# Fitting a minibinder to the helices of ribosomal protein L17

The surface covered here is a mostly helical patch of 50S ribosomal protein L17 from Holosporaceae, where hydrophobic side chains lie among acidic and basic ones. Its partner is a 64-residue minibinder. All structures and binding effects described here are inferred by computation, and none has been observed.

Target sequence: MRHKQNKSKLNMKGGHRKSLFMNLSKSLIKTISDDKKIKTTLAKAKAFKPKVERMITTMKGFDSDEKIASVRRAVSFFGDKEFVMKHISLVSDKYKDRNGGYTRIIKLPRRKSDGSKMCFVELV

Starting binder sequence: MSEERKEELIRIARVAARRLYFGKKFALRPETFERMGIAKDERDYFLDEMYDALKEIDKEEKNQ

Predicted structure:
Amino acid sequence: MRHKQNKSKLNMKGGHRKSLFMNLSKSLIKTISDDKKIKTTLAKAKAFKPKVERMITTMKGFDSDEKIASVRRAVSFFGDKEFVMKHISLVSDKYKDRNGGYTRIIKLPRRKSDGSKMCFVELV
Amino acid sequence: MSEERKEELIRIARVAARRLYFGKKFALRPETFERMGIAKDERDYFLDEMYDALKEIDKEEKNQ
Repeated sequence: MRHKQNKSKLNMKGGHRKSLFMNLSKSLIKTISDDKKIKTTLAKAKAFKPKVERMITTMKGFDSDEKIASVRRAVSFFGDKEFVMKHISLVSDKYKDRNGGYTRIIKLPRRKSDGSKMCFVELV
Repeated sequence: MSEERKEELIRIARVAARRLYFGKKFALRPETFERMGIAKDERDYFLDEMYDALKEIDKEEKNQ
């Protein structure tokens, strides 16, 4: 039973993976206020990076005439109106003059417990 | 929360919503809540009222 669950965790699909990437994206965006980084596996970082960067682009729409539409789309992704209202203006202001490349991955040594490639992810 | 406090939070939320909608330099950082005198246990209520105010402003701006 344990061996099956270990392998099934690597093949998460649907709502589980969406929830994981939503939580990682929230954690990363929260760092906009304190200049910190998040630590995760390289595999997770590579998978979530394009998603969070697409959402940052969506949140930048708050700096345009589509303000409430941008809020609605962000709320749909994060499932959290409070989070979006707290961060959407910070994100739109920080990245109004940048198109893409909002995140950086910094590789770390393998984790000794299971040999996973680790990294930091931070907002640029 | 008292009715008087709720009315005060609604007034602040409407001002903040207009600043957010029309302005550029307004951001809801933790220190912003403290500067506006909004307690931690009041923030959810304030944000809900602010979101409703944003929707009303957007509707007015797009429909007259």

Each step makes one or more substitutions in the incumbent, the best design so far, and compares the variant with it. The starting design is the first incumbent, and the model cannot place it on the target with confidence.

## Helix 3 and its neighbours

Step 1 is Y51V, in binder helix 3, where the tyrosine has no dependable contacts to describe. Predicted binding is essentially unchanged. The valine variant is just as hard to place, so it says little about what this position needs.

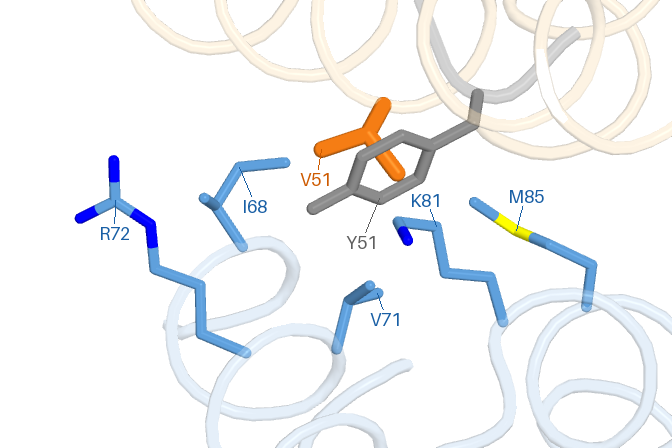
Y51V with target I68, V71, R72, K81 and M85; in the close-ups, the old side chain is gray, the new one orange and target residues blue. Dashes in these pictures mark polar contacts in a single prediction; the description keeps to bonds found in a majority of the models.

Step 2, D58E, lengthens an acidic side chain on the same helix, again with no known partner. The substitution is expected to hurt. Neither design has a reliable pose, so contacts cannot explain why.

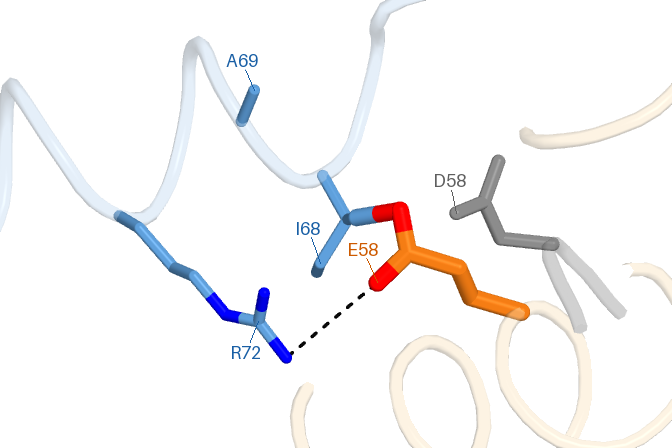
D58E with target I68, A69 and R72.

Step 3 tries Y51L, exchanging the still unplaced tyrosine for a larger aliphatic residue than valine. By the model, the variant is about as likely to bind as the incumbent. Its pose remains uncertain, and the starting design stays.

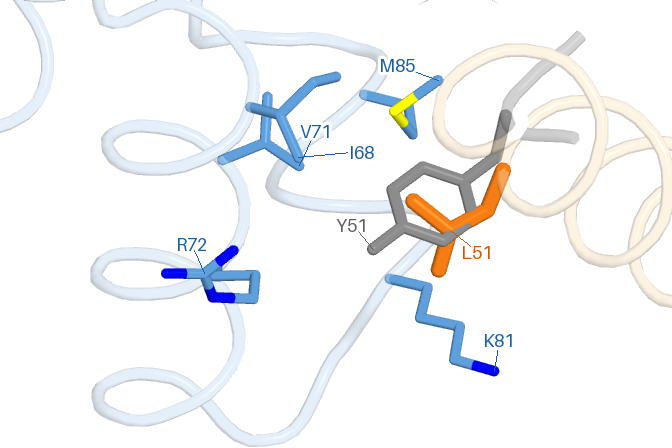
Y51L with target I68, V71, R72, K81 and M85.

Step 4, R19M/D48H, replaces charged residues in helices 1 and 3, neither with an established contact. The pair is predicted to strengthen binding and becomes the incumbent. A pose now emerges, in which binder H48 rests against target K81 and E82 and hydrogen-bonds to E82, while M19 makes no lasting contact. Removing an aspartate beside a target glutamate may relieve repulsion, although the effects of the two substitutions cannot be separated.

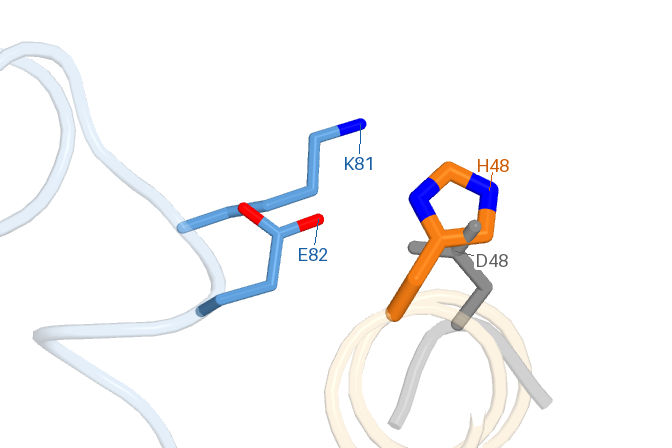
D48H with target K81 and E82.

In this pose, binder Y51 lies against target V71, K81 and M85. Step 5 changes it with Y51M, which is expected to reduce affinity. The variant has no dependable placement. Methionine is hydrophobic, but its flexible chain probably cannot reproduce the broad, rigid face of the ring.

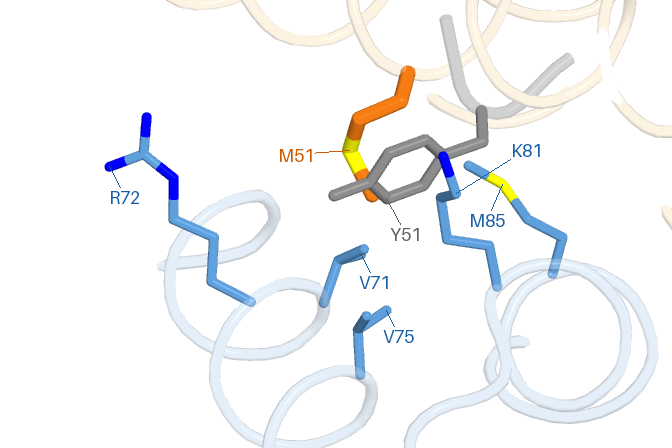
Y51M with target V71, R72, V75, K81 and M85.

Step 6 is Y21K/L47T. Binder Y21, in helix 1, only grazes target K67, whereas L47, in helix 3, sits against target E82, M85 and K86. The variant is much less likely to bind, by the model, and its pose is uncertain. The new lysine could repel K67, and threonine brings a hydroxyl to a place that held only hydrocarbon. Either could be responsible.

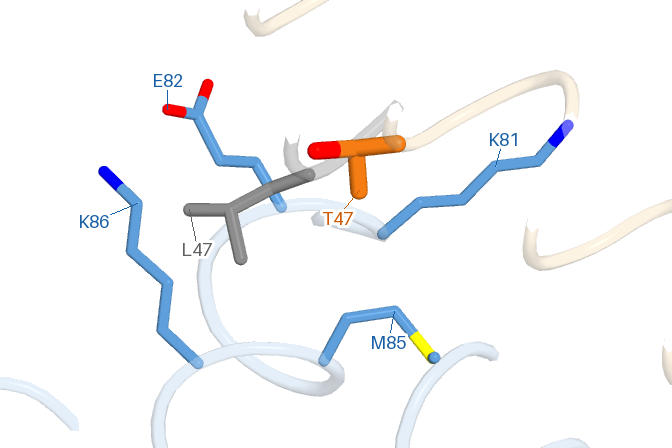
L47T with target K81, E82, M85 and K86.

Step 7, H48N/D58F, alters the histidine beside target K81 and E82 and the aspartate that leans on target I68. A large drop in affinity is predicted, and the model no longer settles on a pose. Asparagine may not reproduce the histidine's contacts, or phenylalanine may be too bulky beside I68.

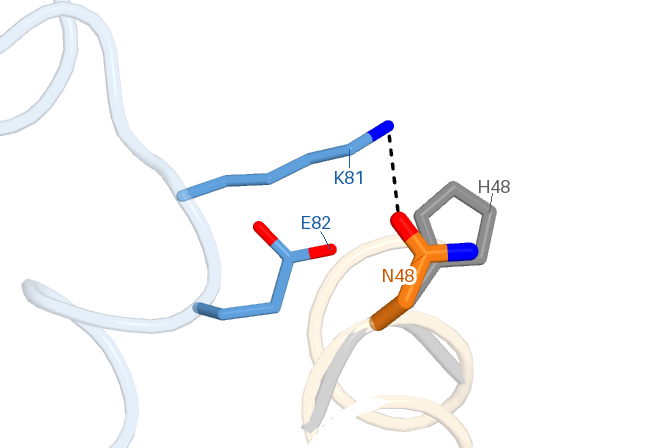
H48N with target K81 and E82.

Step 8 combines E49K/Y51L in helix 3. Binder E49 has no regular partner, while Y51 covers target V71, K81 and M85. Together the substitutions are expected to hurt. No reliable pose remains, and the charge reversal cannot be judged apart from the loss of the ring.

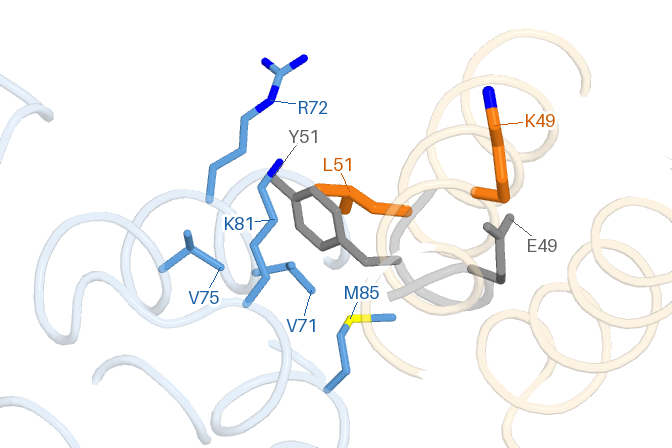
E49K/Y51L with target V71, R72, V75, K81 and M85.

## The loop and the helices around it

Step 9, G23W, falls in the loop after binder helix 1, at a glycine that just brushes target K67. It is predicted to weaken binding severely, and the variant cannot be placed reliably. Glycine permits backbone angles that other residues resist, so tryptophan may distort the loop or simply lack room.

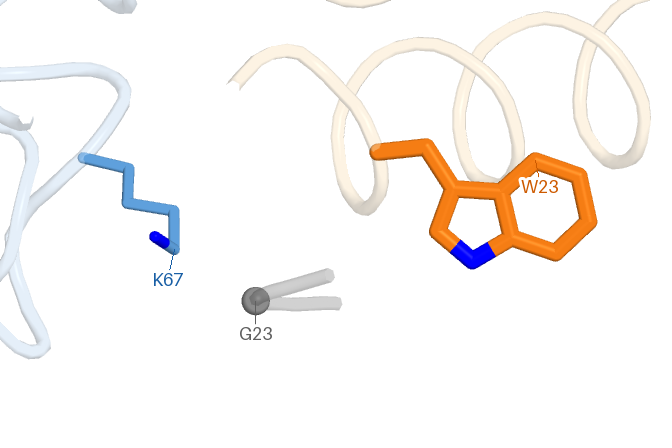
G23W with target K67, the variant laid onto the earlier design's pose.

Step 10 makes Y51L alone, removing the ring from target V71, K81 and M85. The model finds the variant less likely to bind, and its placement becomes doubtful. This substitution was neutral in step 3, probably because that design had no settled interface to lose. The value of a side chain depends on the design around it.

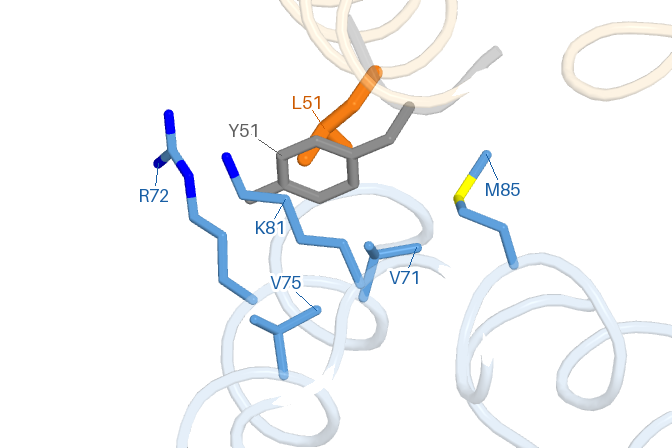
Y51L with target V71, R72, V75, K81 and M85.

Step 11, K55R, changes a helix 3 lysine that lightly touches target I68 and R72. Expected affinity stays about the same, and the incumbent is retained. The arginine lies against R72, which puts like charges together; binder K62 also approaches R72, and the backbone of binder F26 loses its hydrogen bond to target S89. The added packing may roughly offset these costs.

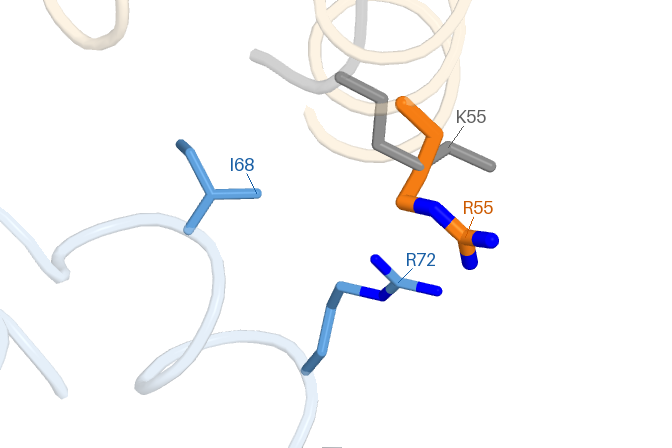
K55R with target I68 and R72.

Step 12 is L20W/Y51D, at the helix 1 leucine that meets target F62 and the tyrosine over target V71, K81 and M85. The pair is expected to hurt badly, and no trustworthy pose survives. Aspartate is a poor chemical match for valine and methionine, and tryptophan may crowd F62, but their shares of the loss are unknown.

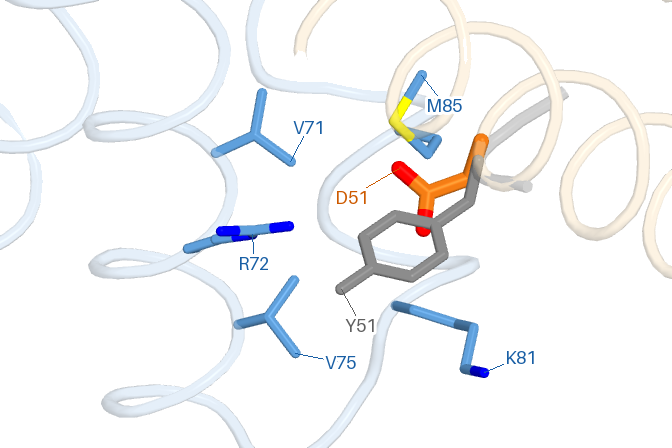
Y51D with target V71, R72, V75, K81 and M85, the variant laid onto the earlier design's pose.

Step 13, K25G, removes a loop lysine that sits close to the like charge of target K96. This is expected to enhance affinity greatly, and the variant becomes the incumbent. G25 has no persistent contact, but binder A27 now settles against target S89, while the F26 backbone bond to that serine disappears. Relief of repulsion is a likely reason, perhaps aided by a freer loop backbone. A substitution can thus pay without making a contact of its own.

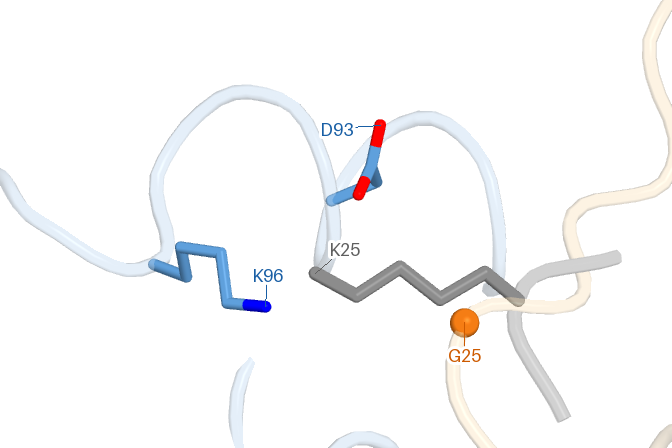
K25G with target D93 and K96.

Step 14 is L20F/R29G. Binder L20 contacts target F62, and R29, in the loop, lies along target L90 and forms a salt bridge with D93. Binding is predicted to weaken sharply, and the pose becomes unreliable. Glycine can supply neither of the arginine's interactions, and phenylalanine may fit poorly, though neither substitution is tested alone.

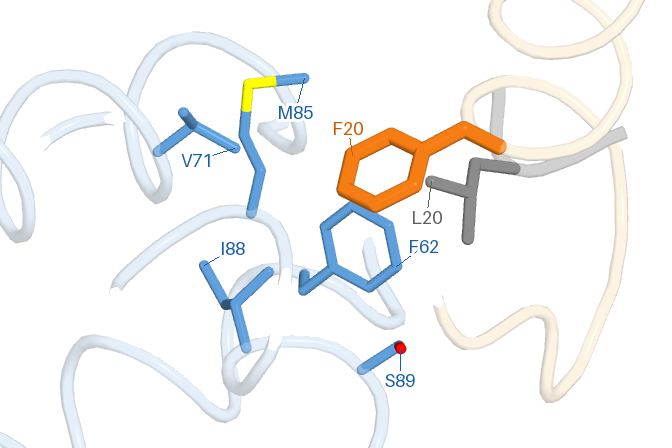
L20F with target F62, V71, M85, I88 and S89.

## Contacts from target F62 to D93

Step 15, L47V, shortens the helix 3 residue lodged against target E82, M85 and K86. The substitution is expected to help and is carried into the incumbent. Valine keeps the same partners, but contacts shift elsewhere. Binder D44 gains a salt bridge with target K86, binder L54 reaches target F62, and binder K62 hydrogen-bonds to the backbone of target D65. Meanwhile, binder H48 eases away from K81 and E82, and binder M50 leaves M85. A smaller, still nonpolar side chain seems to let the helix seat better along its length.

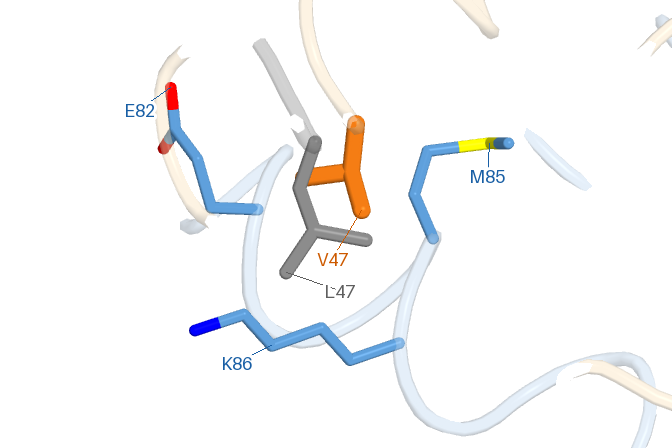
L47V with target E82, M85 and K86.

Step 16 is H48D/Y51M. Binder H48 now only skims target K81 and E82, while Y51 still covers target V71, K81 and M85. By the model, this variant is far less likely to bind. Binder D48 forms a salt bridge with K81, but M51 retains only V71, and the binder loop loses contacts with target S89 and L90. The new ion pair apparently cannot make up for this. The result agrees with step 5, although the aspartate may contribute to the loss.

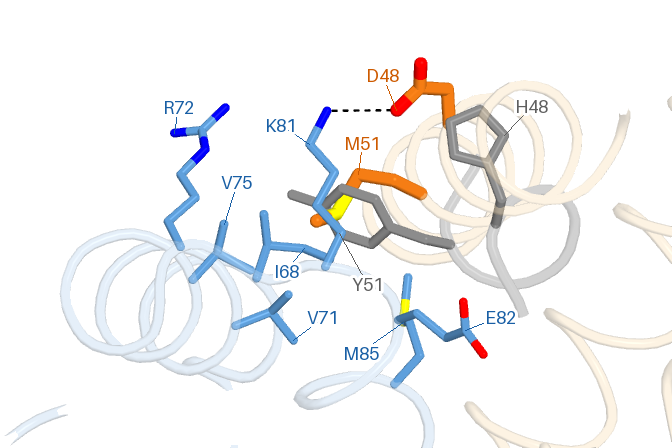
H48D/Y51M with target I68, V71, R72, V75, K81, E82 and M85.

Step 17, A27G, removes the methyl group of the loop alanine that touches target S89. It is expected to reduce affinity substantially. The glycine makes no stable contact, and although binder L28 reaches target K86, both its backbone hydrogen bond to S89 and the salt bridge from binder R29 to target D93 are lost. Alanine probably holds this stretch in shape, so glycine costs more than one small contact.

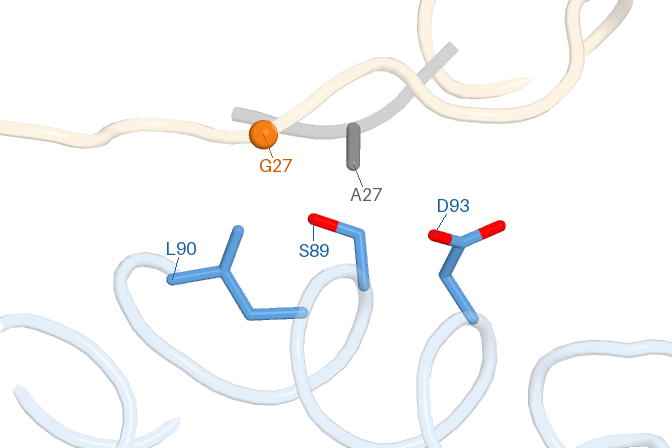
A27G with target S89, L90 and D93.

Step 18 makes K55E/K59R in helix 3, where K55 rests on target I68 and K59 has no consistent partner. The prediction is for much weaker binding. Binder E55 and D58 both form salt bridges with target R72, and R59 stays out of contact. However, binder A27 leaves target S89, binder L54 leaves target F62, and binder K62 loses its bond to target D65. Pairing with R72 may draw the helix out of a better position.

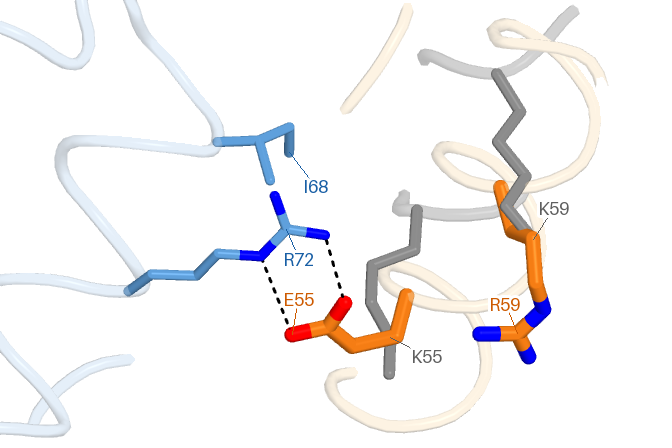
K55E/K59R with target I68 and R72.

Step 19, F33Y/K55E, changes a helix 2 phenylalanine with no steady partner, along with the lysine on target I68. This combination is expected to hurt considerably. Binder Y33 only grazes target K86, and E55 scarcely reaches I68 and R72. Binder L54 again leaves target F62, and binder K62 loses target D65 and E66. The similar losses in steps 18 and 19 cast suspicion on K55E, without isolating it.

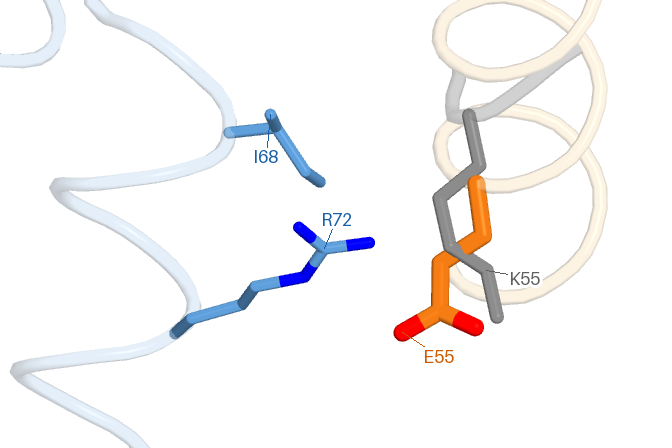
K55E with target I68 and R72.

## The interface as a whole

The best design is the incumbent from step 15, carrying R19M/K25G/L47V/D48H. It is far more likely to bind than the starting design, by the model, and its interface is predicted with confidence.

Final binder sequence: MSEERKEELIRIARVAARMLYFGKGFALRPETFERMGIAKDERDYFVHEMYDALKEIDKEEKNQ

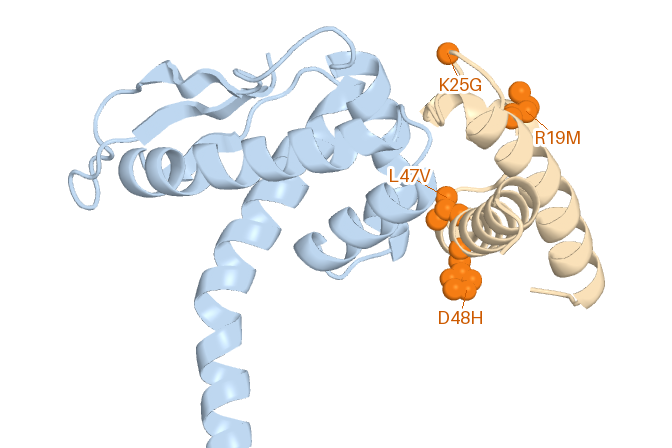
The whole final complex, with the target pale blue, the binder pale orange and the side chains that differ from the start as orange spheres.

The predictions favor a nonpolar centre with carefully matched side chains. Binder position 51 does best with tyrosine across target V71, K81 and M85, and position 47 with a compact valine against target E82, M85 and K86. Binder L20 and L54 meet target F62, while binder L54, K55 and D58 surround target I68. Around this centre, the modelled interface uses complementary charges: binder D44 with target K86, binder R29 with target D93, and binder K62 with target E66.

In the binder loop, the predictions favor glycine at 23 and 25 but alanine at 27, where the methyl group and the neighbouring L28 backbone engage target S89. They disfavor positive charge near target K96, bulk at binder position 23, and trading the Y51 ring for an aliphatic or flexible chain. Larger aromatics at position 20 and glutamate at 55 also look unpromising, though they appear only in paired substitutions. New salt bridges to target K81 or R72 are not expected to pay when they come with a loss of packing and loop contacts.